The starting design was a 73-residue minibinder against ribosome maturation factor RimM from Thermodesulfobacteriales.

Target sequence: MAVGKITRPHGLKGEVRVLPFLSNRELLKELPRFFLQKEGEEILIPISVREAPGGRDFLFRFEGIEDVEIAEGLRGRVLYAEVSDFPELEEGEFYYFQIEDLPVKTEAGEILGRVKGVMPVGPYDLLEVETKEGQSFYLPMVEEVILEINLDEGYVLVRPTPGLIESQI

Starting binder: PTEVEFEGFTFDLEDYEPIPLQEDEDGNRILLYPIYDEETDYAFILNVREELDEDGNPDYELLHGVLFDYSNQ

The predicted pose of the binder on its target:
């Protein structure tokens, strides 16, 4: 997946400025490698990362990119990462981005919509679901309501409490 | 009144931040209040209608409520 873009060289020693595409931009600091093509073999291995001035972007050093002339050759390149390279989570955990846009379905097979996002509320989370009409409703992420998150087949299986969805839309 | 009652609990909705959902036919806001009670480990999802009185003060009507025992999660 595309995770950022090299915008320009920084300094004389091969640092480059990277604009993150992830809403959780801190994840860029955890990735062990970046690809320069969506399905290519060109890889950049990060050596260091720090916050760029202004606090929005990062400054990266990569293996083999040791001066500004080489770094200039990277200008405008999109950085890709494999989802498998994201830090491993404990069993039953997932990153919120892993479930975005997944279909949300009932046990009867009815498609209610797609995951729009996850909203934390104190110690529990709400699943935001967007219908095909563009309306949003919220489900508590509790075992009675969220029966299964299946990343392999790409769906979220739910059992909404009676009246819960209807009162929201 | 800014308070609503559900399942024996009383909530002053001025103490919480809503999620706006939509407006009804008369332009009243329909709001969702996700609430967690630390003493019971109960999670509440309250759906309310907000109607403003002549002075601009909100009057809340509970449309639907759900309670989950979060201690079982």
């Amino acid at each position: 997946m595309a995770v950022g873009k090299i915008t320009r060289p920084h300094g004389l020693k091969g640092e480059v400025r990277v604009l993150p595409f992830l809403s959780n931009r801190e994840l860029l600091k955890e990735l062990p490698r970046f690809f320069l093509q969506k399905e290519g073999e060109e890889i950049l291995i990060p050596i260091s990362v720090r916050e760029a001035p202004g606090g929005r972007d990062f400054l990266f050093r990569f293996e083999g990119i040791e001066d500004v002339e080489i770094a200039e050759g990277l200008r405008g390149r999109v950085l890709y990462a494999e989802v498998s390279d994201f830090p491993e989570l404990e069993e039953g955990e997932f990153y919120y981005f892993q479930i975005e846009d997944l279909p949300v379905k009932t046990e009867a097979g009815e498609i209610l919509g797609r995951v729009k996002g996850v909203m934390p509320v104190g110690p529990y989370d709400l699943l935001e679901v967007e219908t095909k009409e563009g309306q949003s409703f919220y489900l508590p992420m509790v075992e009675e309501v969220i029966l299964e998150i299946n990343l392999d087949e790409g769906y979220v299986l739910v059992r909404p409490t009676p009246g819960l969805i209807e009162s929201q839309i | 009144p800014t308070e609503v009652e559900f399942e024996g609990f009383t909530f002053d909705l001025e103490d919480y931040e809503p999620i706006p959902l939509q407006e009804d036919e008369d332009g009243n806001r329909i709001l969702l209040y996700p609430i967690y009670d630390e003493e019971t480990d109960y999670a509440f999802i309250l759906n309310v209608r907000e109607e403003l009185d002549e002075d601009g003060n909100p009057d809340y009507e509970l449309l639907h409520g759900v309670l989950f025992d979060y201690s079982n999660q």

The binder lay with four strands against the target. Its I19, L21 and L32 met target Y138, while its P34 to I45 segment faced target V121, Y124, L126 and P140. Binder H64 rested near target L164, and the binder's tail reached target V142 to E144. All structures and outcomes below were computed, and no affinity was measured.

## Step 1: position 21

The edit was L to I at position 21, where the strand leucine had touched target Y138 and Q168. After this edit, the predicted affinity was lower, and the starting design remained the reference. Isoleucine reached the same partners, so the contacts did not readily explain the loss.

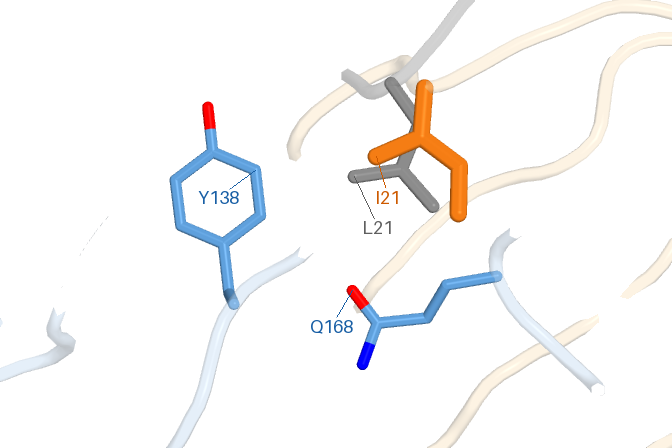
L to I at position 21, with the old side chain in gray, the new one in orange, and target Y138 and Q168 in blue. Throughout, dashed lines are the polar contacts of just the one model drawn; the text follows the consensus of the predictions, so the two can differ.

## Step 2: position 64

Binder H64, on a strand, had rested against target G163, L164 and S167. With H to Y at position 64, the target was predicted to be held more tightly, and this design became the reference. Tyrosine kept those contacts and added hydrogen bonds to the backbone of target P162 and L164. Its longer reach probably brought the hydroxyl to groups that histidine had missed.

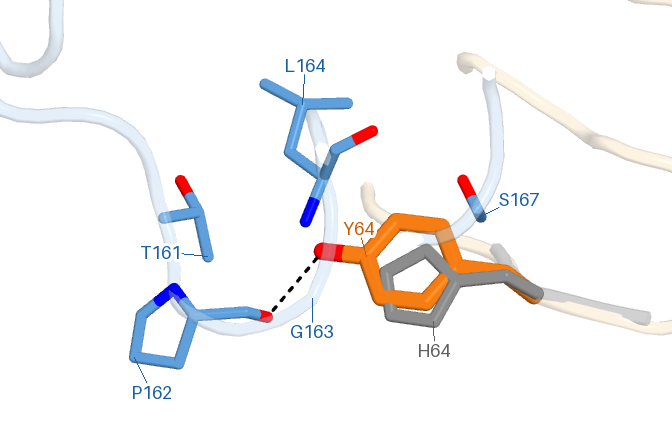
H to Y at position 64, beside target P162, G163, L164 and S167.

## Step 3: positions 47 and 70

This step combined N to T at position 47 with Y to I at position 70. Strand residue N47 had hydrogen-bonded to the backbone of target S167; loop residue Y70 had done so with target P123 and also touched Y124. The new binder was predicted to outbind the reference, and both edits were carried forward.

T47 hydrogen-bonded to target S167, I70 lay against target Y124 and V142, and binder I45 gained contact with Y124. Threonine's preference for strands or isoleucine's nonpolar fit may have helped, but neither edit was tested alone.

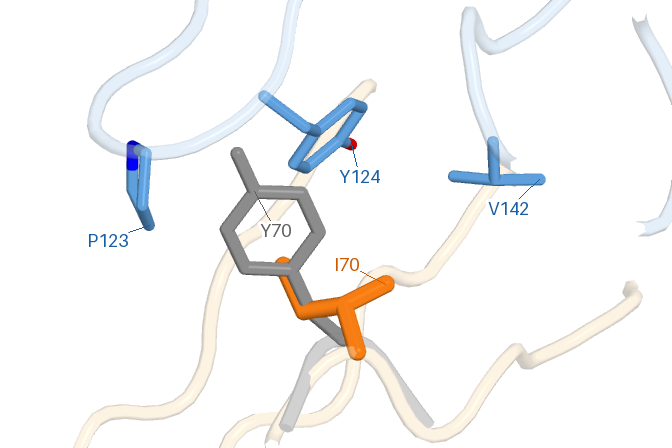
Y to I at position 70, with target P123, Y124 and V142.

## Step 4: positions 34 and 64

The edits were P to I at position 34 and Y to N at position 64. The strand proline had touched target V121 and L126, and the tyrosine had bonded to the backbone of target P162 and L164. The pair was computed to be strongly unfavorable for binding and was dropped.

N64 only grazed the target. I34 added contact with target Y124, but the backbone hydrogen bonds from binder I35 and F44 to that residue disappeared. Either disturbance could have contributed.

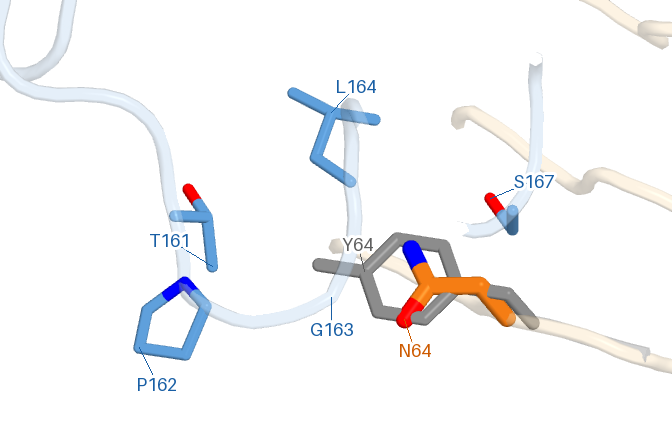
Y to N at position 64, near target P162, G163, L164 and S167.

## Step 5: position 68

Binder F68, on a strand, had covered target P140, V142, E144 and V145. After F to W at position 68, the predicted affinity was about the same, and the reference stood. Tryptophan kept these partners and reached target L164, suggesting that this largely nonpolar patch had room for a bigger ring without rewarding it.

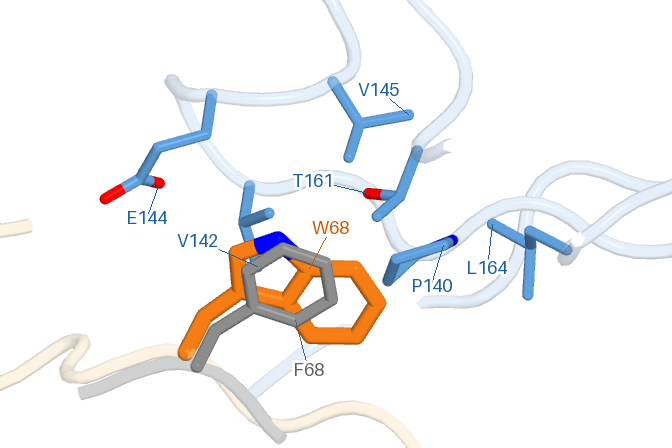
F to W at position 68, among target P140, V142, E144, V145 and L164.

## Step 6: position 68

The same phenylalanine, spanning target P140 to V145, underwent the edit F to L at position 68. Had this been adopted, the target would have been held more weakly, according to the prediction. Of the ring's partners, leucine retained only P140. Binder Y64 also lost its bond to target L164, and binder I70 its contact with V142. A broad aromatic side chain seemed necessary to cover the patch.

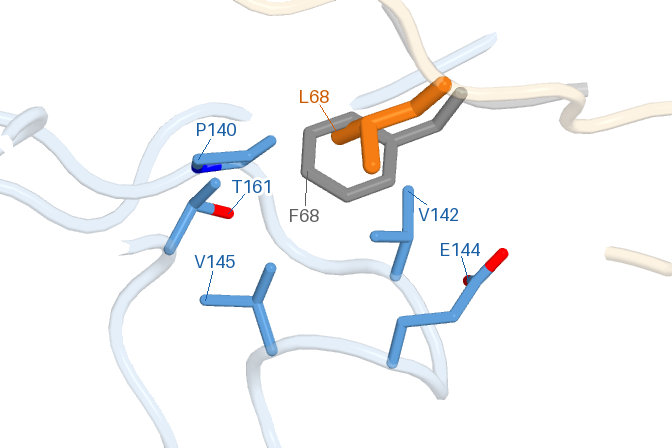
F to L at position 68, with target P140, V142, E144 and V145.

## Step 7: position 20

Binder P20 lay in a strand and had made no persistent contact with the target. The binder with P to K at position 20 roughly matched the reference in predicted affinity and was not retained. Lysine also found no lasting partner, probably explaining why the added charge mattered little.

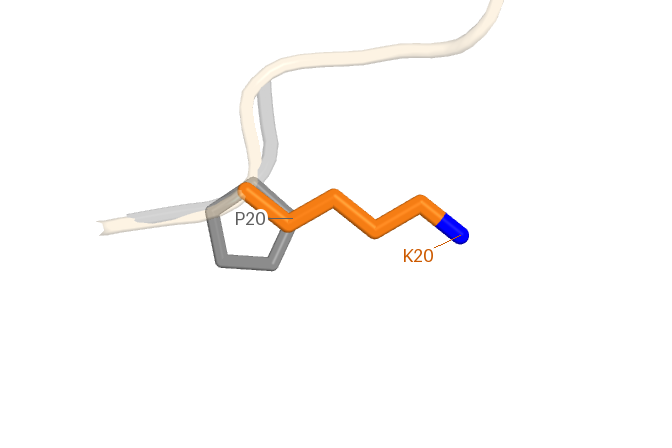
P to K at position 20, with no target residue near enough to draw.

## Step 8: position 45

The edit I to V at position 45 shortened a strand residue that had touched target Y124, P140 and L164. It was computed to be essentially neutral for binding, and isoleucine stayed. Valine reached only P140, which suggested that the other contacts contributed little.

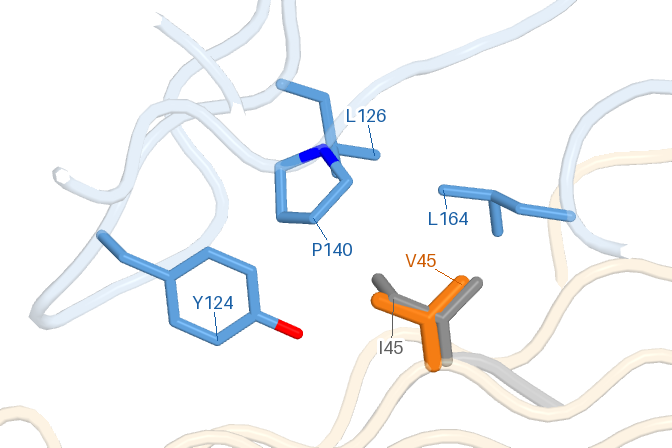
I to V at position 45, beside target Y124, L126, P140 and L164.

## Step 9: position 72

Binder N72, in the tail, had only brushed target E143. After N to L at position 72, the modelled affinity was about the same, and the reference was kept. Leucine likewise skimmed E143, apparently finding little nonpolar surface to bury.

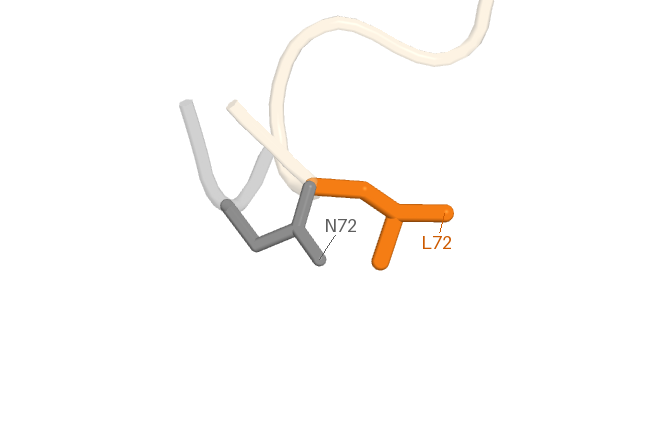
N to L at position 72, with no target residue close enough to show.

## Step 10: position 32

Binder L32 had projected from its strand onto target Y138 and Q168. With L to T at position 32, the target was expected to be held about equally tightly, and leucine was retained. Threonine made no consistent contact, implying that the leucine's interactions were dispensable.

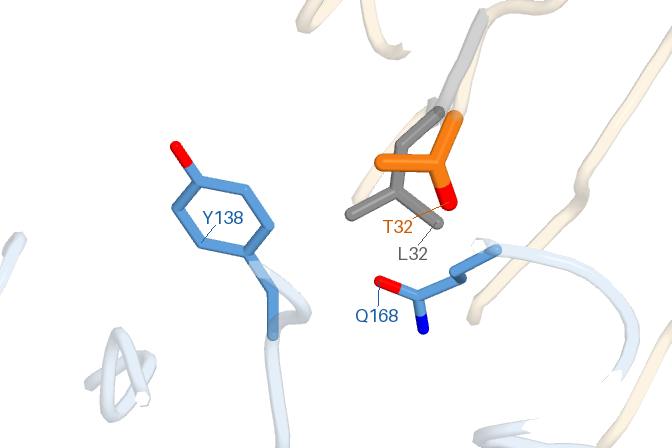
L to T at position 32, near target Y138 and Q168.

## Step 11: positions 22 and 35

Two strand edits came together, Q to R at position 22 and I to F at position 35. Q22 had hydrogen-bonded to the backbone of target Q168 and I169, and the backbone of I35 to target Y124. This binder approximately matched the reference in computed affinity and did not replace it.

R22 kept the bond to I169 but not to Q168. F35 preserved the bond to Y124, as was plausible for a main-chain interaction.

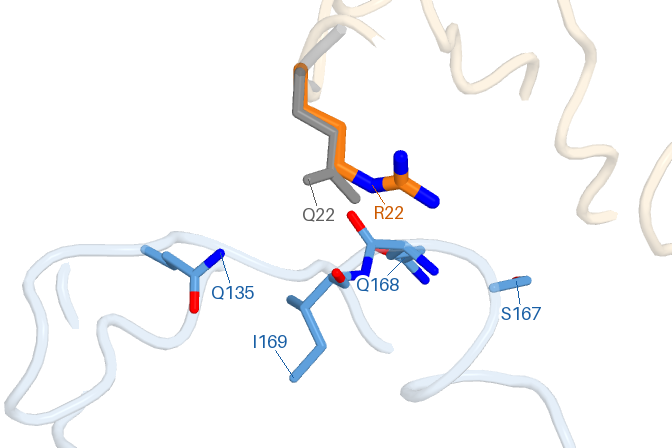
Q to R at position 22, with target Q135, S167, Q168 and I169.

## Step 12: positions 43 and 73

This step paired A to F at position 43 with Q to R at position 73. The strand alanine had touched target Y124, while the terminal glutamine had met target V142 and hydrogen-bonded to E144 and the backbone of E143. The combination was predicted to be unfavorable for binding and was discarded.

R73 exchanged those interactions for a salt bridge with E144. F43 reached target V121, Y124, L126 and P140, but binder I35 and F44 lost their backbone bonds to Y124. The ring may have displaced that tyrosine, although the two edits' effects could not be separated.

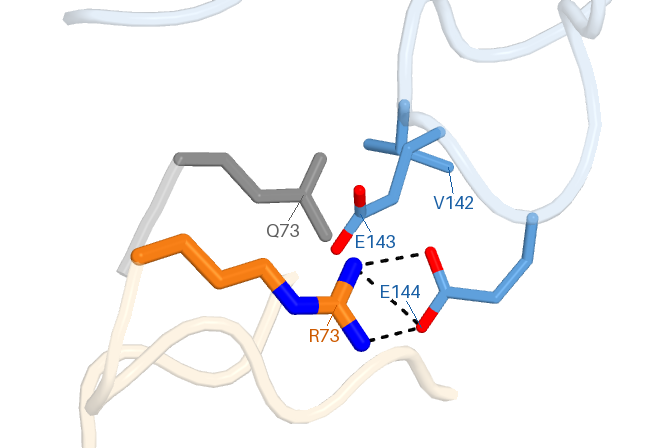
Q to R at position 73, beside target V142, E143 and E144.

## Step 13: position 32

The edit L to M at position 32 replaced the leucine adjoining target Y138 and Q168. Afterward, the predicted affinity was essentially unchanged, as was the reference. Methionine touched both residues, consistent with one nonpolar chain substituting for another of similar size.

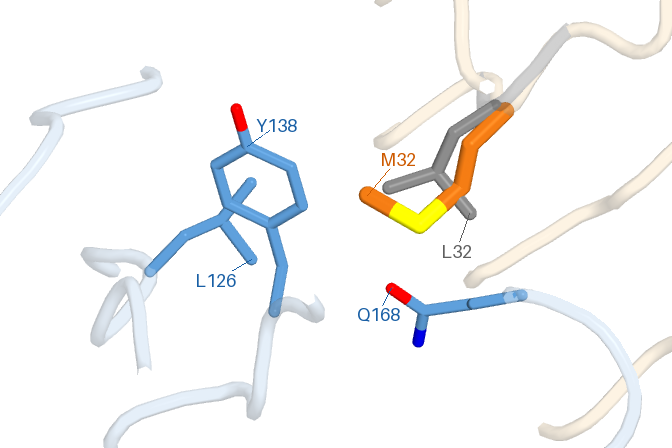
L to M at position 32, with the old binder overlaid on the new pose beside target L126, Y138 and Q168.

## Step 14: positions 32 and 43

The edits were L to W at position 32 and A to G at position 43. Leucine had contacted target Y138 and Q168, and alanine target Y124. With both in place, the target was predicted to be held far more weakly, and neither was kept.

W32 added contact with target L126, while binder L21 lost touch with Y138 and G43 had no stable partner. Crowding by tryptophan, loosening of the strand by glycine, or both could have been responsible.

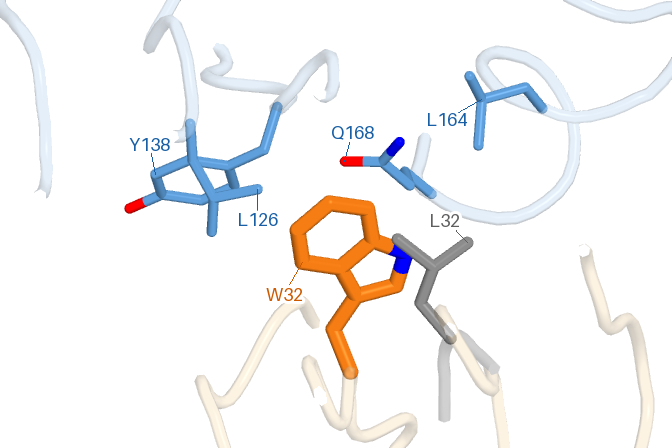
L to W at position 32, among target L126, Y138, L164 and Q168.

## Step 15: position 22

Binder Q22 had bonded to the backbone of target Q168 and I169. The binder with Q to H at position 22 was predicted to perform about as well as the reference, which stood. Histidine still touched I169 but bonded only to Q168. Taken with the arginine variant, this suggested that neither bond was individually essential.

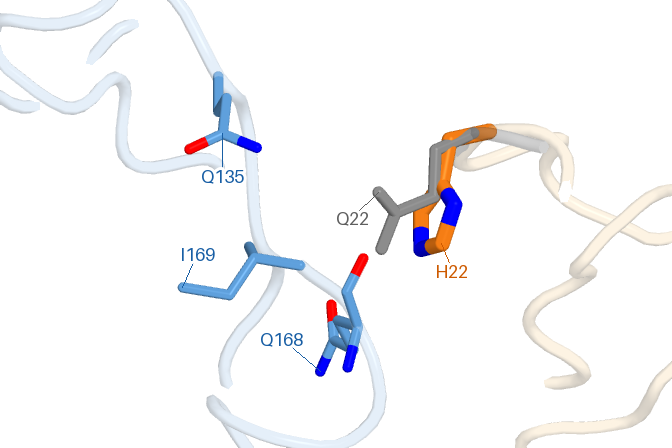
Q to H at position 22, with target Q135, Q168 and I169.

## Step 16: position 32

The edit L to G at position 32 removed the side chain that had met target Y138 and Q168. It was computed to be roughly neutral for binding and was not carried forward. Glycine, like threonine, made no sustained contact, again suggesting that this side chain added little.

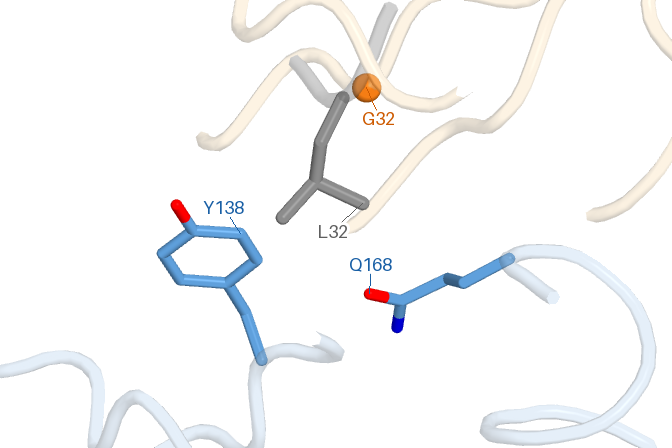
L to G at position 32, near target Y138 and Q168.

## What the predictions favored

The best design was that of step 3, carrying H to Y at position 64, N to T at position 47 and Y to I at position 70. Its interface was modelled with confidence, and its predicted binding exceeded that of the start.

Final binder: PTEVEFEGFTFDLEDYEPIPLQEDEDGNRILLYPIYDEETDYAFILTVREELDEDGNPDYELLYGVLFDISNQ

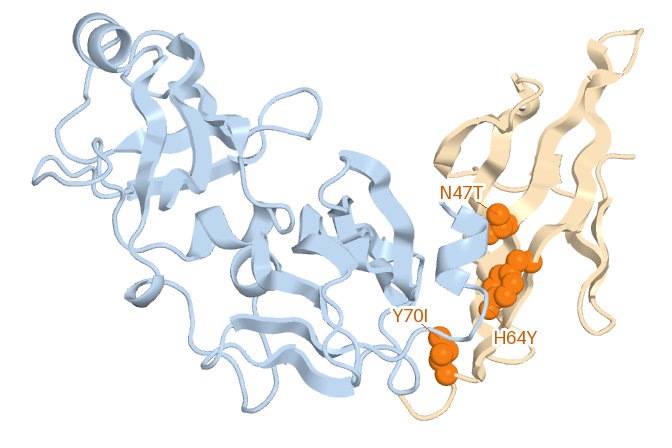
The whole final complex, with the target in pale blue, the binder in pale orange and side chains that differ from the start as orange spheres.

The predictions favored aromatic residues at two binder positions: tyrosine at 64, bonding to the target backbone at P162 and L164, and phenylalanine or tryptophan at 68, covering target P140, V142 and V145. They also favored leucine at 21 against target Y138 and Q168, and the pairing of threonine at 47 with isoleucine at 70. Binder positions 20, 22, 35, 45 and 72 tolerated the replacements tried, and position 32 accepted methionine, threonine or glycine.

The single edits to avoid, by these predictions, were isoleucine at 21 and leucine at 68. Isoleucine at 34 with asparagine at 64, phenylalanine at 43 with arginine at 73, and tryptophan at 32 with glycine at 43 were disfavored as pairs. The first two pairs broke the binder's backbone hydrogen bonds to target Y124, and the last two removed the alanine beside it. The cautious choice was therefore to keep binder P34 and A43 and preserve the fit around target Y124.